# Mutating a minibinder against a Flavobacteriaceae WYL domain-containing protein

The target is a WYL domain-containing protein from Flavobacteriaceae, or possibly one domain of it: MHRNLFIRSINEKLIIKLTFNSIEKGILTRNCIPFDFGPSRRFRDKSQRYHFLVLDGASGRHNLSILPIQIVKIELTEKHFSPSDFIKWKPNWFIKRNWGVYS

The starting design is an 83-residue minibinder: MKYRIYMIQLNGDITEEEFVDVKISKDQLKRLENGELVEVEPLDSYLVDEIYLYKDEEGIFAQENYNGEPLSKYKVLEMERIE

The predicted pose of the binder on its target:
Amino acid sequence: MHRNLFIRSINEKLIIKLTFNSIEKGILTRNCIPFDFGPSRRFRDKSQRYHFLVLDGASGRHNLSILPIQIVKIELTEKHFSPSDFIKWKPNWFIKRNWGVYS
Amino acid sequence: MKYRIYMIQLNGDITEEEFVDVKISKDQLKRLENGELVEVEPLDSYLVDEIYLYKDEEGIFAQENYNGEPLSKYKVLEMERIE
Repeated sequence: MHRNLFIRSINEKLIIKLTFNSIEKGILTRNCIPFDFGPSRRFRDKSQRYHFLVLDGASGRHNLSILPIQIVKIELTEKHFSPSDFIKWKPNWFIKRNWGVYS
Repeated sequence: MKYRIYMIQLNGDITEEEFVDVKISKDQLKRLENGELVEVEPLDSYLVDEIYLYKDEEGIFAQENYNGEPLSKYKVLEMERIE
């Protein structure tokens, strides 16, 4: 189940290999930092989305917010991330996490 | 003044239209029209982002940075005054 792997990757601070369906670009695989699940403040549609920081996009790093049905596969990697590398202040997270001062 | 900036991510893997609400002054709008780089404050941000607007011959763009490092880049489609 994608949700369980996503939550585990957040709590273990693991970079993931995400395979997903971009309607515009087809099936893509990206190395990502997973960081939340919930409605986006950037989209009119307030359906819940998985939120990632893509590390290896063709044109650099970028935010990616996708619907659950767009996820094809989540694979945990052995690489870890540090929340301090991309969070300056603790946001109001939708899902709980063990990120110390950034929880 | 509050504006809703409608935009499409240029360096991303999806092209779904997004928006961000920002506080922007008349002076900042004038500077933007003159081709100056303008930092604007997002009113509601999921992560802490620095947002810069700029205009050139191709149109208006938004560059998000984190800690001075580039992140998502957008083509601005429309700016709507909301307050």

The site combines the target's basic residues R30, R41, R42, R44, R49 and R61 with a polar loop at S22–K25, a strand at H62–L64 and aromatics including F35, F43 and W93. All structures and binding outcomes here are computed, not measured. Each variant is compared with its parent, the best design so far.

## D13S

Of the parent and D13S, the better predicted binder is the parent. Binder D13 forms a salt bridge with target R30, hydrogen-bonds to H62 and rests against F20 and L28. Serine is shorter and neutral, so it probably cannot do that job, though the variant cannot be placed reliably.

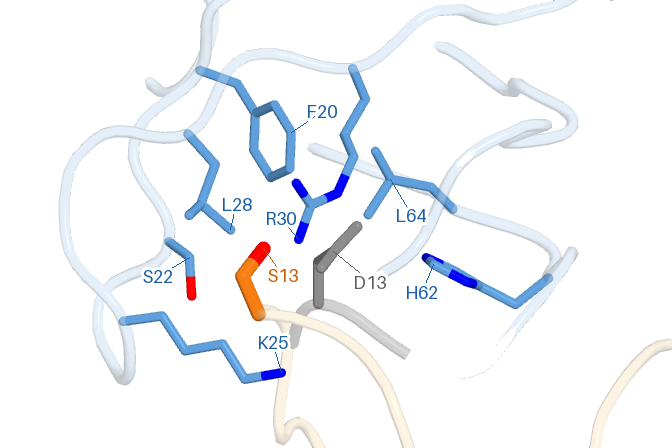
D13S overlaid on the parent's pose, with the old side chain gray, the new one orange and target residues including F20, L28, R30 and H62 blue. In every panel, a dashed line is a polar contact in that particular model; only those that persist from model to model count as bonds in the text.

## F19L

Were the binder to take on F19L, predicted binding would hardly change, so the parent stays. Leucine gives up the ring's packing against target R42, F43 and R44 but keeps the backbone hydrogen bond to R42. The ring appears dispensable.

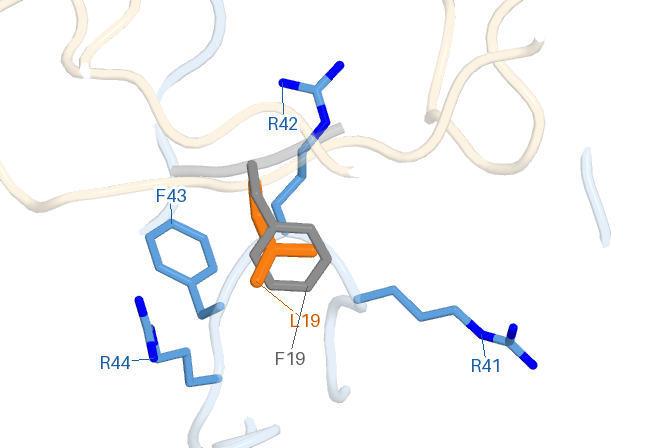
F19L beside target R42, F43 and R44.

## E16K

E16K is predicted to leave binding about the same and is not kept. Lysine replaces a salt bridge to target R49 with a nearby like charge, while still lying against target F43. Tolerance of this reversal suggests the bridge contributes little.

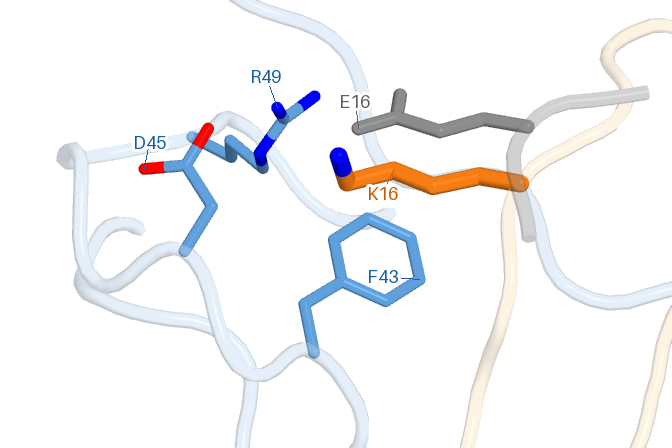
E16K with target F43, D45 and R49.

## V48G

Once V48G is made, the modelled interaction strengthens, and this variant becomes the parent. Both valine and glycine only graze target W89. Nearby, binder L47 gains packing against target W93 and binder E50 pairs with target K88, although binder Y66 loses some contacts. Glycine may let the loop settle more favorably.

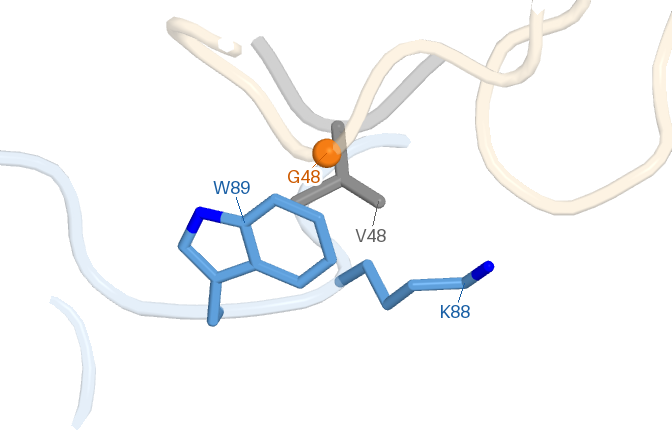
V48G near target K88 and W89.

## L47E

There is reason to expect that L47E makes binding much weaker. The leucine sits among target F35, F86 and W93, with its backbone bonded to target K88. Glutamate retains only the F35 contact, probably because a carboxylate is costly to bury among aromatic rings.

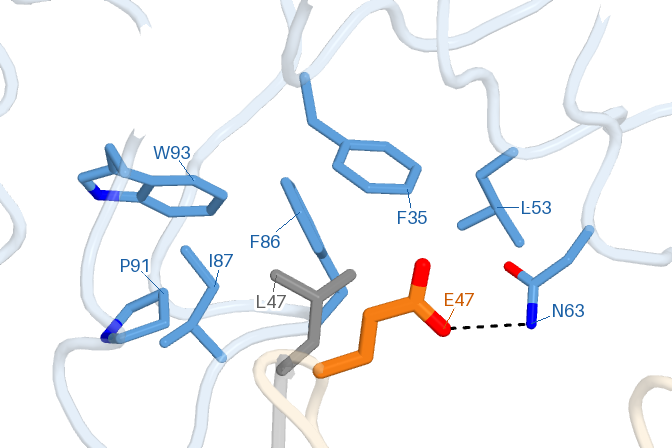
L47E with target F35, F86 and W93.

## E18A

Built from the parent, E18A is the weaker predicted binder. Alanine still touches target R42 and F43 but cannot form the salt bridge to R42. That loss may explain the result, along with hydrogen bonds lost from binder Y6 and Q9.

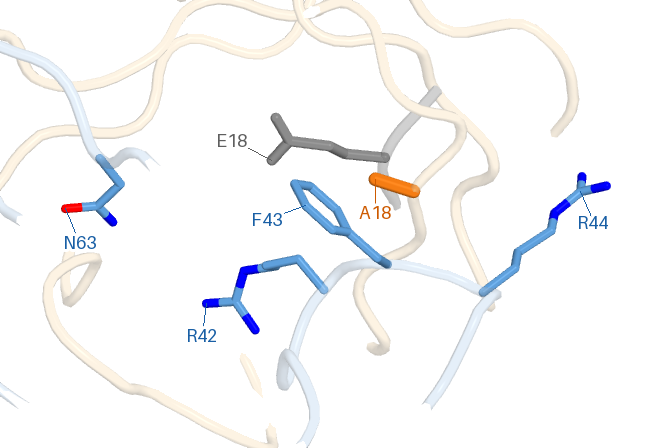
E18A beside target R42, F43 and R44.

## I14R+S45R

Between the parent and I14R+S45R, the prediction favors the variant, and both mutations carry forward. Binder I14 lies against target L64, whereas arginine hydrogen-bonds to the target S22 backbone and pairs with acidic E24, despite approaching target R49. Binder position 45 touches target W89 either way. The new polar contacts point to position 14, but neither mutation is tested alone.

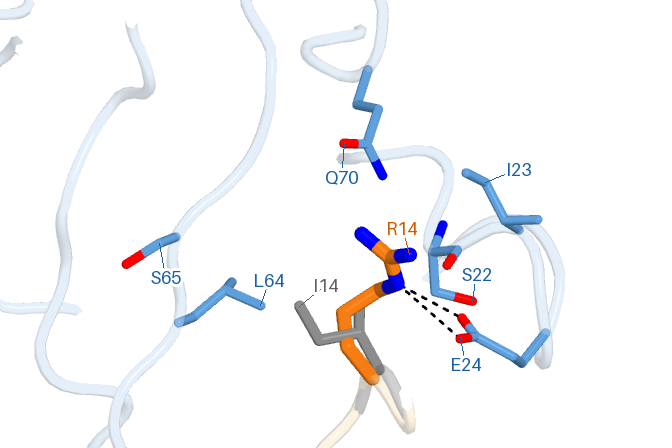
I14R with target S22, E24 and L64.

## Q9M

With Q9M, the expected result is a loss of binding. Glutamine hydrogen-bonds to the backbone of target N63, while methionine merely leans on H62 and N63. This stretch of target backbone seems to prefer a polar partner.

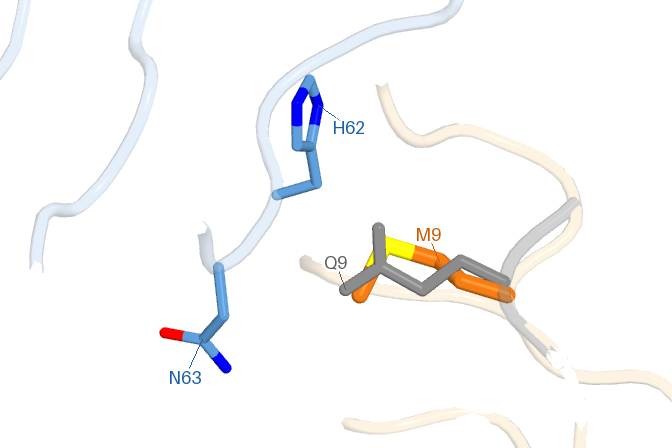
Q9M beside target H62 and N63.

## R14V+P70Q

R14V+P70Q is predicted to weaken binding. Valine returns to target L64, much like the original isoleucine, and forfeits arginine's bonds to target S22 and E24. Binder position 70 goes from brushing target R61 to no lasting contact. This fits a useful role for binder R14, though losing proline could also matter.

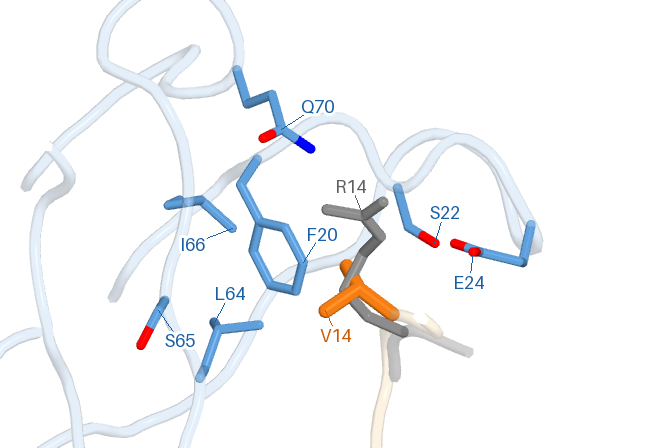
R14V with target S22, E24 and L64.

## N11S+P70D

Once N11S+P70D is made, the computed interaction is badly undermined. Serine keeps the backbone bond to target H62 but loses asparagine's contact with target S59 and its bond to the R61 backbone. Binder R14 also loses contacts, while aspartate, like proline, only skims target R61. Either the shorter side chain at 11 or an altered strand at 70 could be responsible.

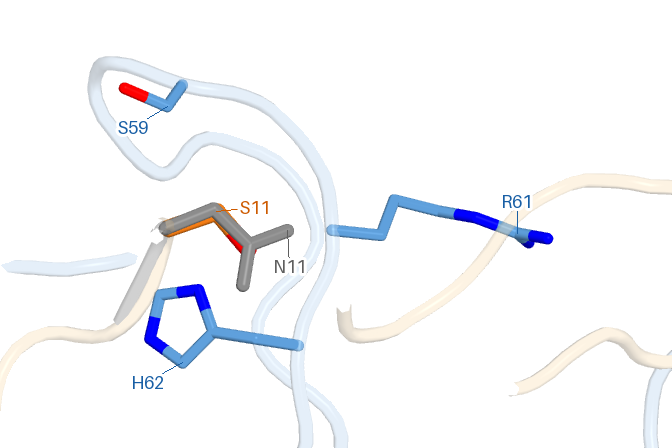
N11S near target S59, R61 and H62.

## F19D+P70Y

F19D+P70Y can be expected to make binding much weaker. In the parent, binder F19 lies along target R42–R44 and binder P70 scarcely reaches target R61. The variant has no dependable pose, so contacts cannot explain the drop. Since leucine is tolerated at 19, the trouble may be the charge there, the change at 70, or both.

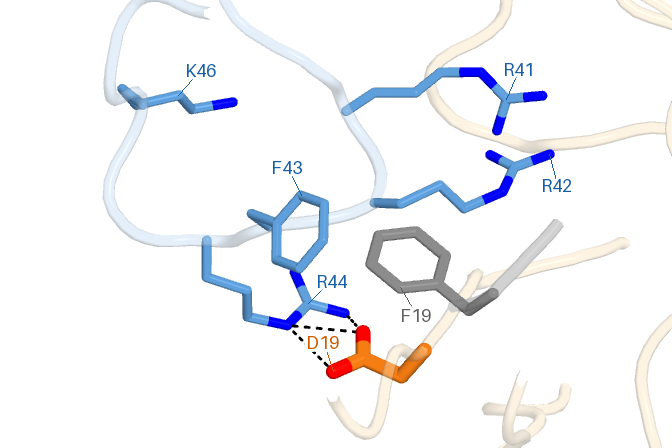
F19D with target R42, F43 and R44.

## D49I

Made from the parent, D49I is predicted to bind more weakly. Aspartate forms a salt bridge with target R42, whereas isoleucine hardly reaches target N63 and W89. A useful charge pair appears to be traded for almost no packing.

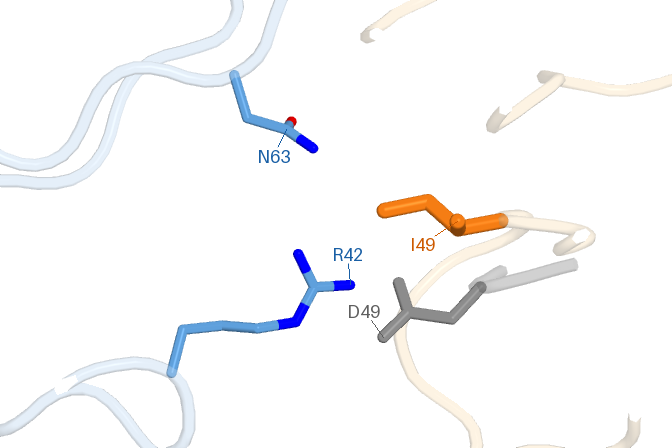
D49I near target R42 and N63.

## G48E+N67R

Of the parent and G48E+N67R, the parent is by far the better predicted binder. Glutamate gains a salt bridge to target R42. Arginine keeps asparagine's bond to the target S84 backbone but loses its packing against F86 and K88. The new bridge apparently cannot offset losing that packing, glycine's flexibility, or both.

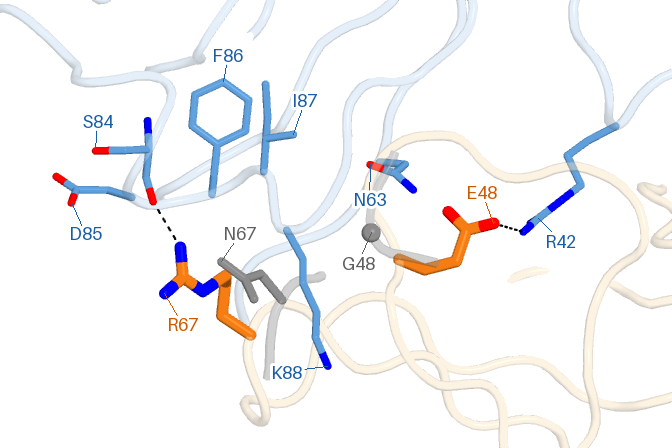
G48E and N67R with target R42, S84, F86 and K88.

## T15N

Giving the binder T15N improves predicted binding, and the mutation is kept. The backbone bond to target E24 persists, while threonine's side-chain hydrogen bond gives way to packing against the same residue. Binder Y66 also trades contact with target N63 for F86. These small shifts do not clearly explain the gain.

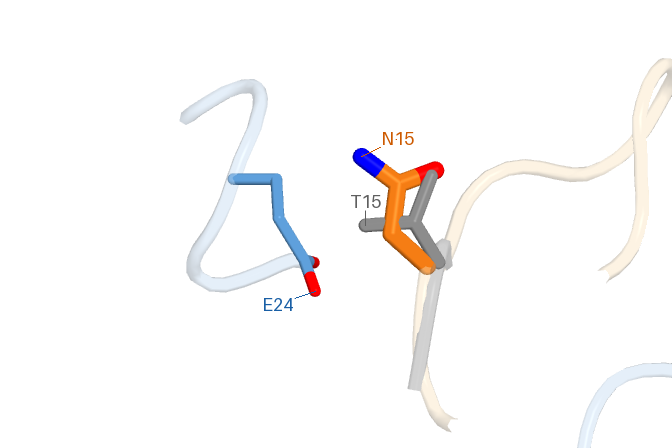
T15N beside target E24.

## E17F+L71D

E17F+L71D is predicted to weaken binding sharply. Binder position 17 stays marginal to the interface. Binder L71 lies across target R61, H62 and N63, while aspartate packs only against R61, adding a salt bridge there and a bond to the H62 backbone. Stripping water from that charge may cost more than the bonds repay, though E17F could contribute.

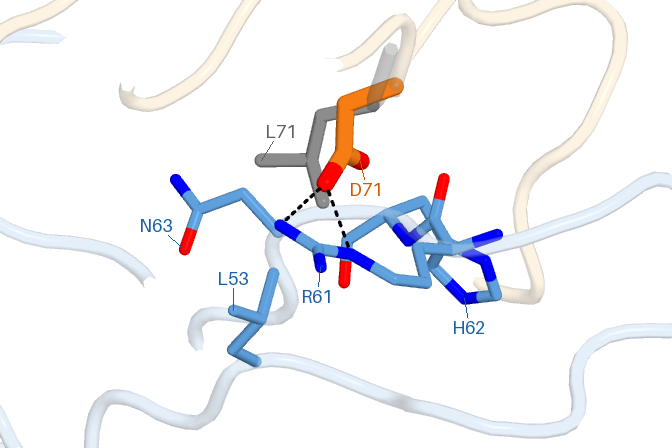
L71D with target R61, H62 and N63.

## V20L+S72N

Once V20L+S72N is made, the modelled interaction is strengthened, and both mutations join the parent. Binder position 20 only grazes target R42 before and after. Asparagine keeps serine's bond to the target N63 backbone and adds packing and a side-chain hydrogen bond there. That makes S72N the likelier contributor, although the pair is not separated.

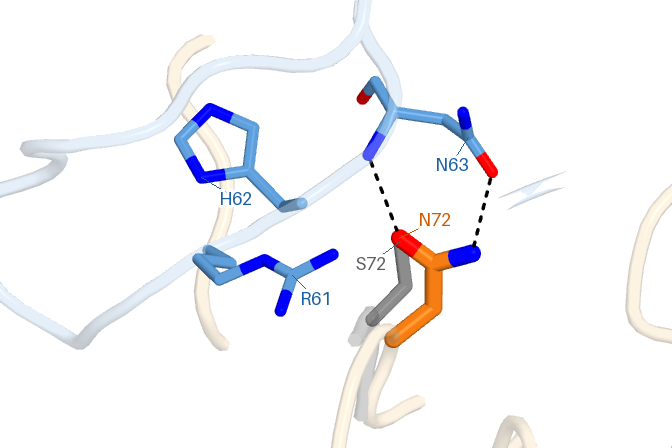
S72N beside target R61, H62 and N63.

## E16Q+R45P

There is reason to expect weaker binding from E16Q+R45P. Glutamine stays against target F43 but loses the R49 salt bridge, which E16K suggests is expendable. Proline still touches target W89, but binder L47 loses its backbone bonds to target K88 and W89. Proline may be constraining this loop unfavorably.

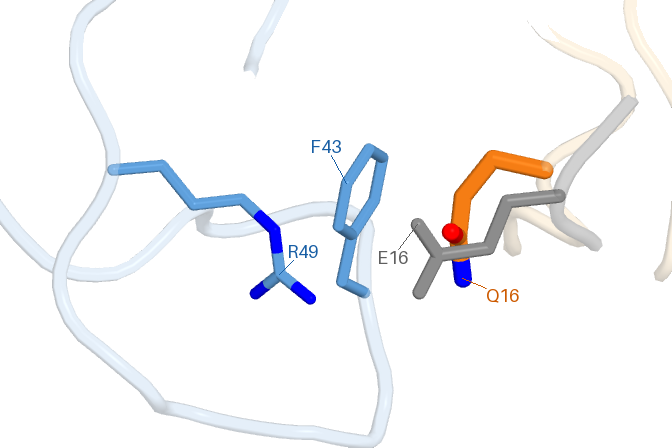
E16Q with target F43 and R49.

## R45W+L71T

Built from the parent, R45W+L71T is predicted to bind about equally well and is not kept. Tryptophan maintains contact with target W89, and threonine preserves packing against target R61 and H62 while hydrogen-bonding to R61. Binder L47 loses the same backbone bonds as in E16Q+R45P, so their loss alone need not be harmful.

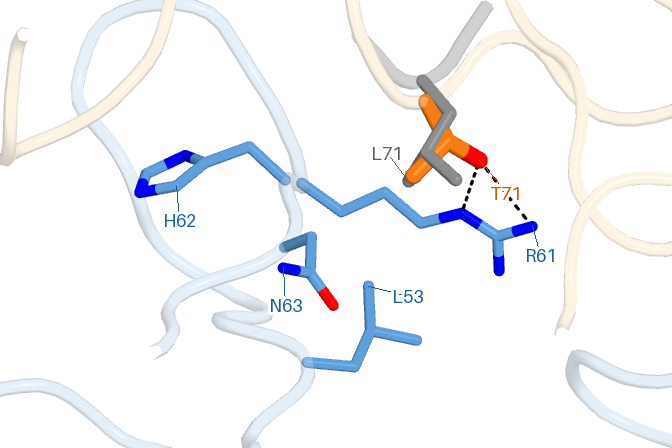
L71T with target R61, H62 and N63.

## The final design

The best design carries I14R+T15N+V20L+S45R+V48G+S72N: MKYRIYMIQLNGDRNEEEFLDVKISKDQLKRLENGELVEVEPLDRYLGDEIYLYKDEEGIFAQENYNGEPLNKYKVLEMERIE

It is predicted to bind far better than the start, and its interface is modelled with confidence.

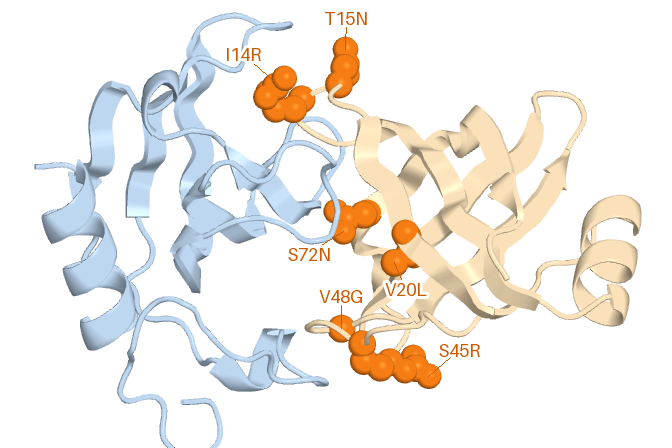
The final complex, with the target pale blue, the binder pale orange and side chains that differ from the start as orange spheres.

## What this target wants

The predictions favor acidic binder residues at particular spots: D13 facing target R30, and E18 and D49 near target R42. Salt bridges alone are a poor guide, since the one from binder E16 seems optional, and variants adding them at 48 or 71 fare much worse.

Along the target's R61–N63 stretch, the favored binder side chains are amides: Q9, N11 and N72. Binder R14 and N15 suit the loop around target E24. The evidence for positions 11, 14 and 72 comes from paired mutations.

The target's aromatic patch favors hydrophobic binder L47, with glycine beside it at 48. Binder position 19 accepts phenylalanine or leucine, and 71 accepts leucine or, alongside R45W, threonine. The predictions argue against an acid at 47 and, less certainly, against acids at 19 or 71, proline at 45, or replacing binder P70.